The target was a thioredoxin-like protein from Mucoromycotina.

Target sequence: MSFRPPKTLPILSLFHSAKIPQSRAAFELLQHKQRRPDGGDAYRLDIIDEQEPPTKDQLRQIAEFLPAKGQESPWRRMVKPEAPFQDGSEVAKLLHDQPSLLQRPLVVDWSLGRAAIGQPNLDDIQSLISERLQQKD

The site combined strands, one face of a helix and nearby loops, and an 84-residue minibinder lay across it.

Starting binder sequence: MSRRARRLYRKFRRLLKELKKLIEKYGRDKEKVAKMFRYVRRELINDILEVEGVDEEALAFLIYFHSKYLDFKAEYEKKYGSLQ

This is the structural model for those sequences.
Amino acid sequence: MSFRPPKTLPILSLFHSAKIPQSRAAFELLQHKQRRPDGGDAYRLDIIDEQEPPTKDQLRQIAEFLPAKGQESPWRRMVKPEAPFQDGSEVAKLLHDQPSLLQRPLVVDWSLGRAAIGQPNLDDIQSLISERLQQKD
Amino acid sequence: MSRRARRLYRKFRRLLKELKKLIEKYGRDKEKVAKMFRYVRRELINDILEVEGVDEEALAFLIYFHSKYLDFKAEYEKKYGSLQ
Repeated sequence: MSFRPPKTLPILSLFHSAKIPQSRAAFELLQHKQRRPDGGDAYRLDIIDEQEPPTKDQLRQIAEFLPAKGQESPWRRMVKPEAPFQDGSEVAKLLHDQPSLLQRPLVVDWSLGRAAIGQPNLDDIQSLISERLQQKD
Repeated sequence: MSRRARRLYRKFRRLLKELKKLIEKYGRDKEKVAKMFRYVRRELINDILEVEGVDEEALAFLIYFHSKYLDFKAEYEKKYGSLQ
């Protein structure tokens, strides 16, 4: 590690809801892992509140970034189960109209092309963070 | 600097300058300022997605400007409170 902090740290985006226990836990986890053992930060956090859903283009990319989970559609995984829709083309409008229907926490590493949903637990988010931390600067 | 990187550098230098001017003039209007912060973030992420894996120099500038965006947001919230 240089004696000068890097000028441009990678950035992780967290689609957050303070109302959701898993989202608060994900936020705390991301803040805890942010500090490198040598005292510098490994990344910065961009916290996106509940009123700002991903754009249509972002949703398409997040769907590609999410790890495969059997045969479940990534679009179905991004949206709360009580919200009916038939395919991903409907999701951008659905979330624009009701942003709270996005499954949160959702963490995205835009530059590495990775995404993770912290429902029902934080395992995927922990894996995403570990992958970011293993990148060479 | 690649042609794309130069174009993106000028774009975000201008957007952040406009954001700074908006805050100076309308900083107490949280909704107006929040809309501009959201617009700048949207543009950053869209352009990051366009150049990732294609143009590493452009990506580096976009990450730099995303970091500056976070600095501006933190500075704003320290002075005016959370944008929520």

Every structure and binding effect described here was computed, not measured.

On the binder's second helix, I45, I48 and L49 gathered around target W110, while R41 formed salt bridges with target D46 and E52. On its third helix, H66, S67, L70 and D71 met the target's strands at I11, R44 and D46. Each variant added one mutation to the parent sequence, meaning the best design so far, and only predicted improvements were carried forward.

## L to K at position 49

The mutant with L to K at position 49 was predicted to bind far less avidly than the parent sequence. The leucine, on the second helix, had rested against target Q61, F65 and W110. With lysine, no reliable bound arrangement emerged, probably because a charge was costly to bury beside two aromatic rings.

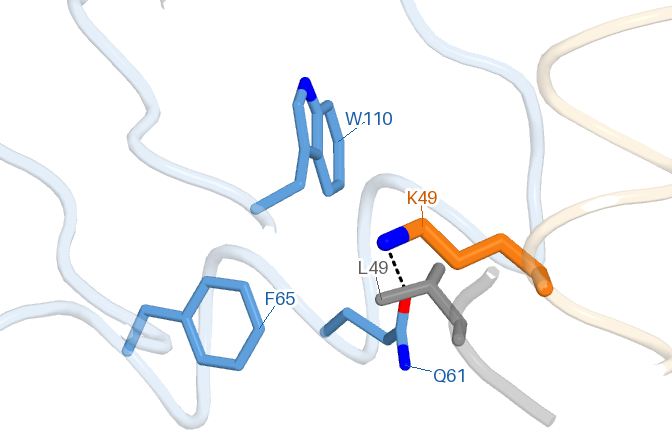
L to K at binder position 49, with the old side chain in gray, the new one in orange, and target Q61, F65 and W110 in blue. In every panel, a dashed line is a polar contact in that particular model; the description keeps to bonds found in a majority of the models.

## F to W at position 61

For F to W at position 61, the prediction was improved binding. On the third helix, phenylalanine had made no lasting contact, whereas tryptophan reached F3, R4 and P5 in the target's N-terminal loop. Nearby, binder I63 replaced Y64 against target T8. The added packing on the loop likely explained the gain, and this variant became the parent sequence.

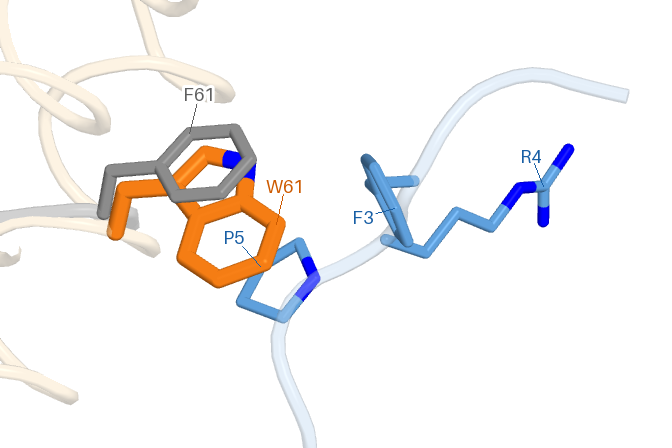
F to W at binder position 61, with target F3, R4 and P5.

## L to Y at position 70

Following L to Y at position 70, the binder was expected to bind much more weakly. This third-helix leucine had fitted against I11, R44 and D46 on the target's strands. The variant could not be placed on the target with confidence, suggesting that the longer, rigid tyrosine lacked room there.

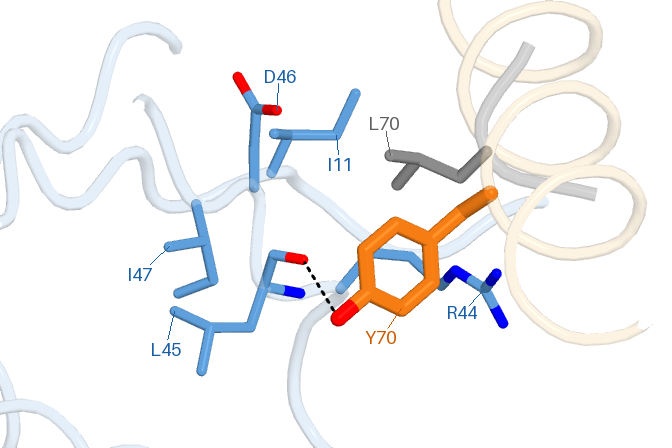
L to Y at binder position 70, with target I11 and R44 through I47.

## L to S at position 59

With L to S at position 59, the mutant was predicted to bind about as well as the parent sequence. Serine gave up the leucine's contact with target S111, while binder Y9 picked up target F3. Either this third-helix contact mattered little, or the new one compensated.

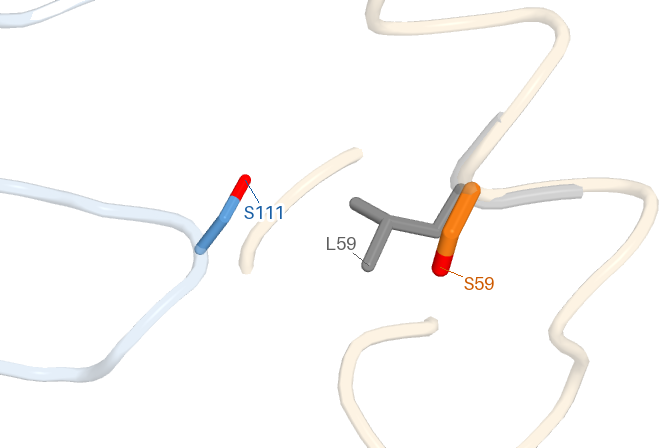
L to S at binder position 59, with target S111.

## E to Q at position 77

Modelling E to Q at position 77 gave essentially unaltered binding. Neither side chain made steady contact with the target from this part of the third helix, so the negative charge was apparently dispensable.

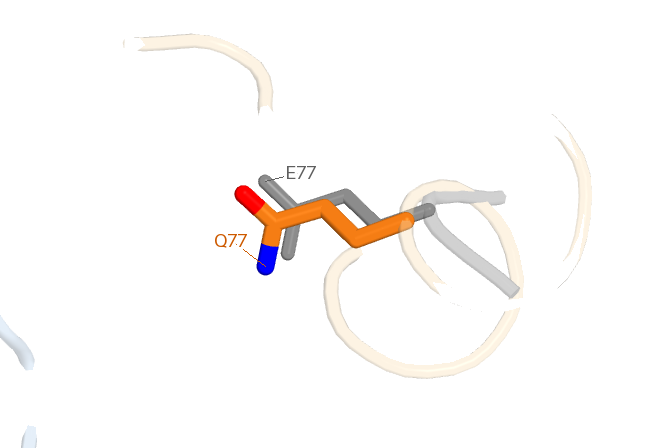
E to Q at binder position 77, with no target residue near enough to show.

## I to V at position 48

After I to V at position 48, predicted binding was weaker. Valine still met target W110 from the second helix, but with one carbon fewer it probably covered the ring less fully. Contact with target T8 also shifted from binder I63 back to Y64.

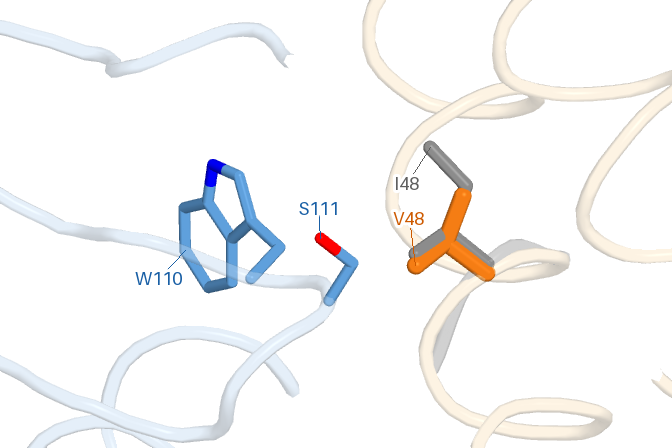
I to V at binder position 48, with target W110 and S111.

## Q to Y at position 84

The mutant carrying Q to Y at position 84 was expected to bind much as the parent sequence did. At the binder's C-terminus, tyrosine lay against target D49, as glutamine had. Binder Y9 also reached target F3, and binder K73 hydrogen-bonded to the backbone of target I47, but these extra contacts brought no evident benefit.

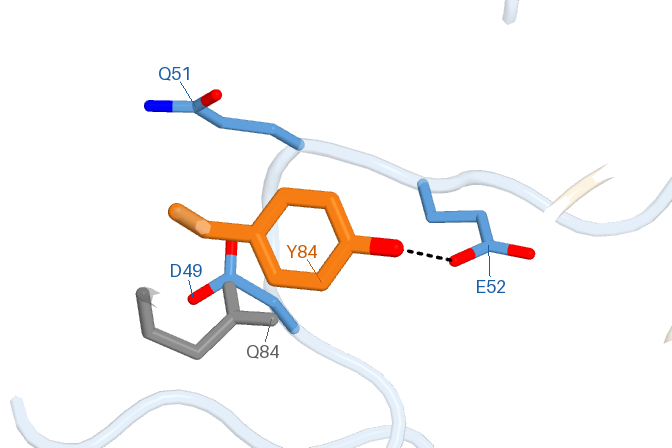
Q to Y at binder position 84, with target D49, Q51 and E52.

## Q to K at position 84

The computed result for Q to K at position 84 was little change in binding. Where glutamine had leaned on target D49, lysine only grazed D49 and Q51. A positive charge near an acidic residue was not enough to produce a salt bridge.

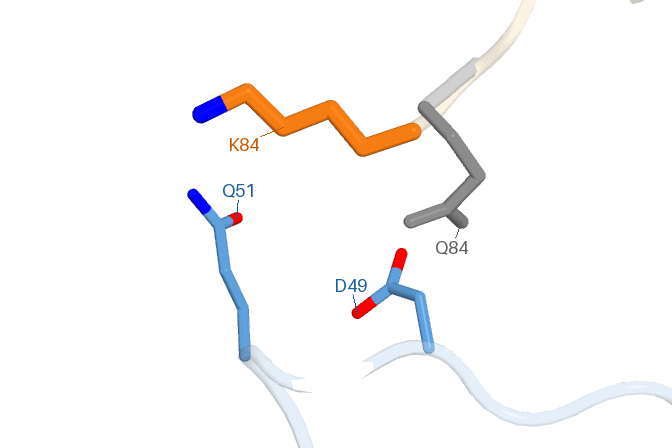
Q to K at binder position 84, with target D49 and Q51.

## R to F at position 38

Following R to F at position 38, the binder was predicted to bind more weakly. This second-helix arginine had lain against target E52. Phenylalanine touched both E52 and Q51, and target T8 passed from binder I63 to Y64. Even without a salt bridge, arginine plausibly suited this acidic, polar patch better than a nonpolar ring did.

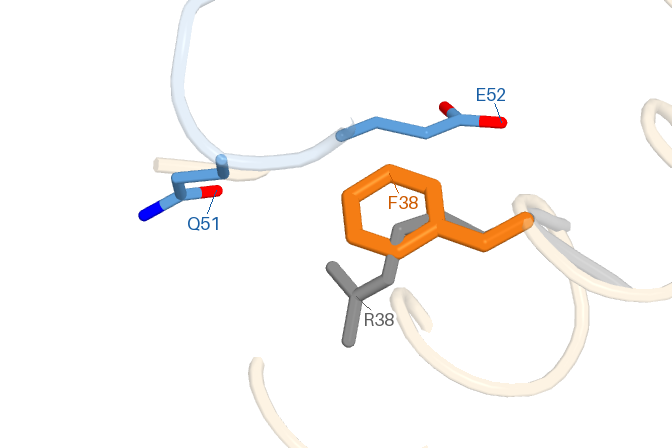
R to F at binder position 38, with target Q51 and E52.

## I to F at position 63

The variant with I to F at position 63 was expected to bind far less avidly than the parent sequence. Isoleucine had met target T8 from the third helix, but phenylalanine met target S111 instead, leaving T8 to binder Y64 and S67.

The changes spread across the interface. Binder I48 lost target W110, binder L49 exchanged target F65 for Q58, and binder E52 lost target S111. The bulky ring seemed to have unsettled the second helix's hydrophobic packing.

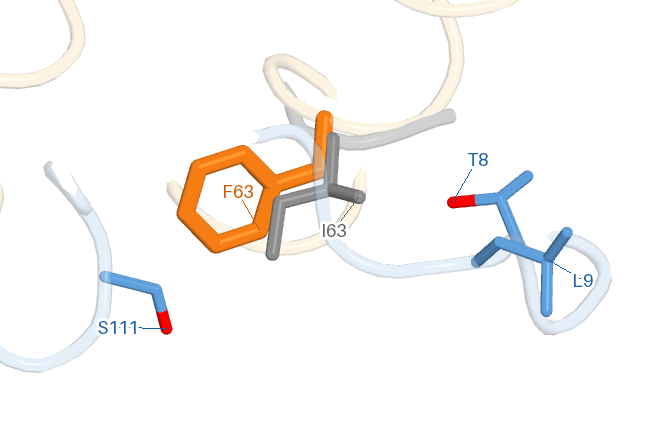
I to F at binder position 63, with target T8, L9 and S111.

## Q to R at position 84

For Q to R at position 84, modelled binding was about the same. Arginine kept the glutamine's contact with target D49 and added nothing. As with tyrosine and lysine, the chain end appeared indifferent to the side chain, perhaps because it was mobile.

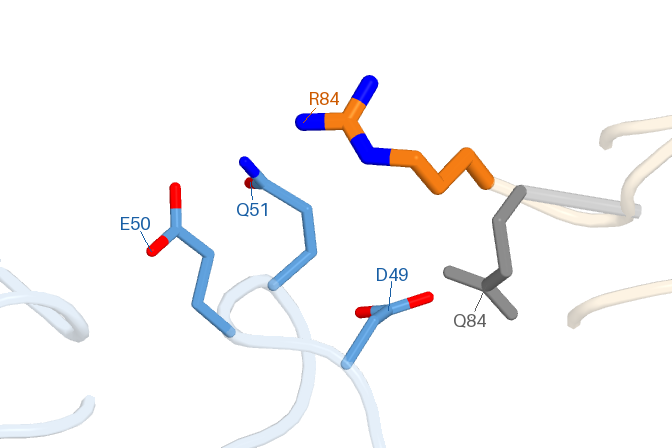
Q to R at binder position 84, with target D49, E50 and Q51.

## E to R at position 52

After E to R at position 52, the binder was predicted to bind more strongly. In the loop between its second and third helices, glutamate had touched only target S111. Arginine kept that contact, reached target F65, and hydrogen-bonded to the backbone of target W110, S111 and L112. Unlike glutamate, arginine can donate several hydrogen bonds to carbonyl oxygens, which likely accounted for the gain. This variant, carrying both R52 and W61, became the parent sequence.

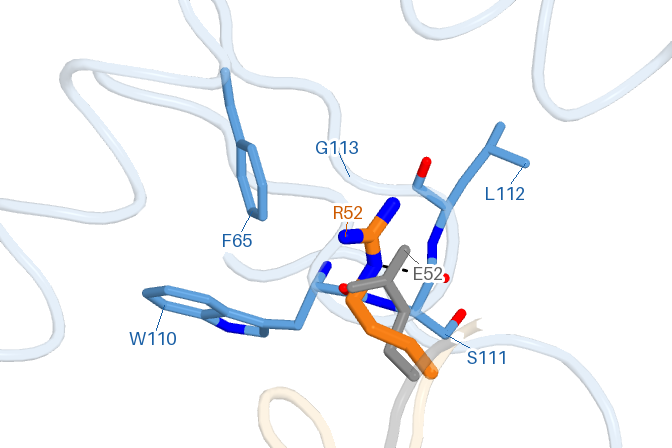
E to R at binder position 52, with target F65 and W110 through G113.

## R to Y at position 52

The mutant with R to Y at position 52 was expected to bind much less avidly than the new parent sequence. Tyrosine lay along target S111, L112 and G113, but lost F65 and kept only the backbone hydrogen bond to L112. Binder I48 also lost target S111, while binder L49 gained target Q58. A single hydroxyl apparently could not replace arginine's array of donors.

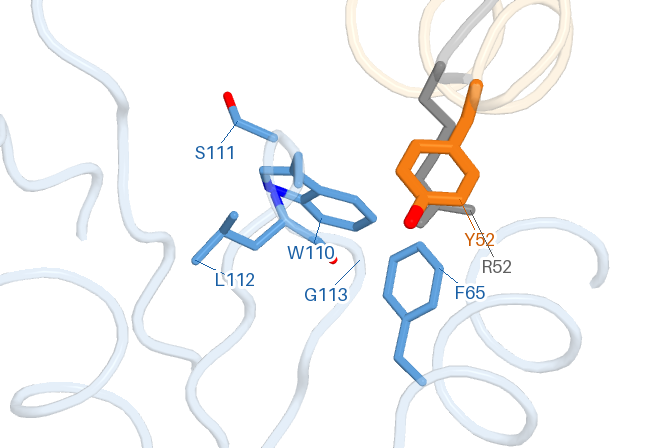
R to Y at binder position 52, with target F65 and W110 through G113.

## W to M at position 61

The prediction for W to M at position 61 was roughly unaltered binding. Tryptophan by now spanned target F3 through P6, whereas methionine touched only F3 and P5. Binder M1 and A60 lost their respective contacts with those two residues, but binder Y64 gained both. That repacking may have compensated, so covering the loop did not seem to require tryptophan itself. The parent sequence kept W61.

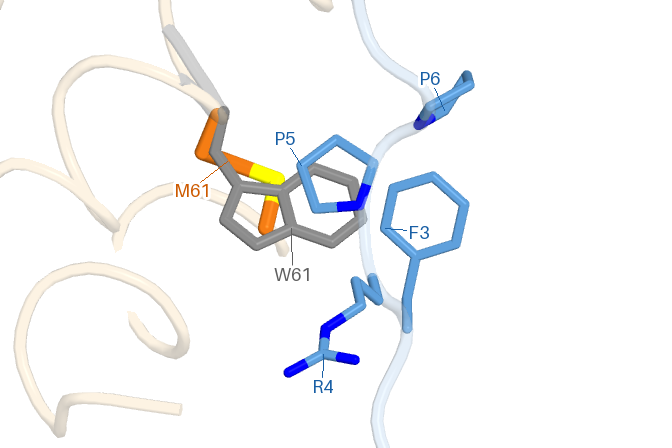
W to M at binder position 61, with target F3, R4, P5 and P6.

## A to W at position 60

Following A to W at position 60, predicted binding was about as strong as before. Both side chains touched only target P5 from the third helix, so most of the added bulk presumably pointed away from the interface.

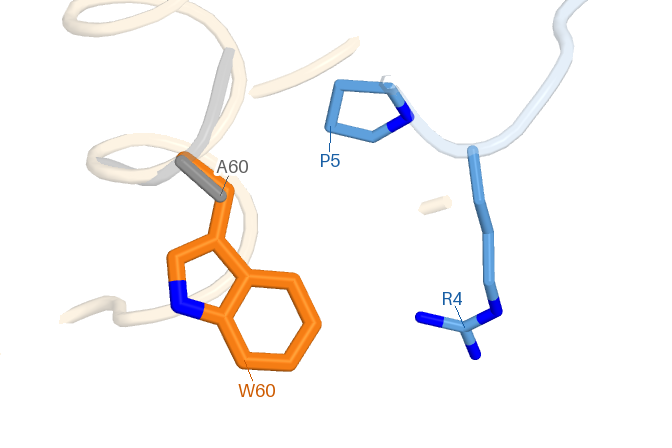
A to W at binder position 60, with target R4 and P5.

## H to I at position 66

With H to I at position 66, the mutant was predicted to bind less avidly than the parent sequence. This third-helix histidine had touched target I11 and hydrogen-bonded to target D46. Isoleucine kept only the I11 contact, while binder L70 lost its own, and target T8 passed from binder I63 to Y64. The missing hydrogen bond and altered packing probably both contributed.

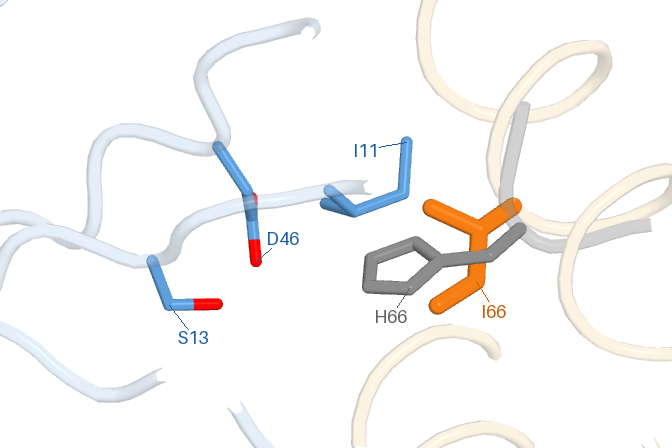
H to I at binder position 66, with target I11, S13 and D46.

## What the predictions favored

The best design combined F to W at position 61 with E to R at position 52. It had a confidently modelled interface and was predicted to bind far better than the start.

Final binder sequence: MSRRARRLYRKFRRLLKELKKLIEKYGRDKEKVAKMFRYVRRELINDILEVRGVDEEALAWLIYFHSKYLDFKAEYEKKYGSLQ

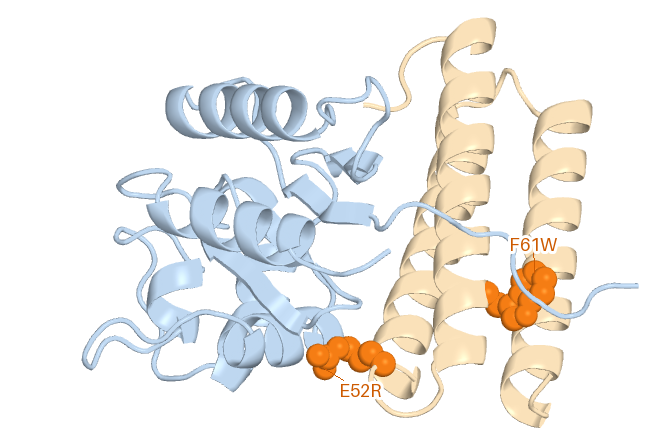
The final complex, with the target in pale blue, the binder in pale orange, and the side chains that differ from the start as orange spheres.

Around target F65 and W110, the predictions favored hydrophobic side chains of sufficient size, binder I48 and L49, with R52 donating hydrogen bonds to the adjacent target backbone. At the target's N-terminal loop, they favored tryptophan or methionine at binder position 61 and isoleucine at 63. Along the strands, they preferred a hydrogen-bonding histidine at binder position 66 and leucine at 70, and beside target E52, arginine at 38. The salt bridges from binder R41 and D71 persisted, though no mutation tested them.

Binder positions 59, 60, 77 and 84 tolerated the mutations tried without benefiting. The predictions argued against lysine at 49, a smaller side chain at 48, nonpolar replacements at 38 and 66, and the aromatic rings tried at 52, 63 and 70.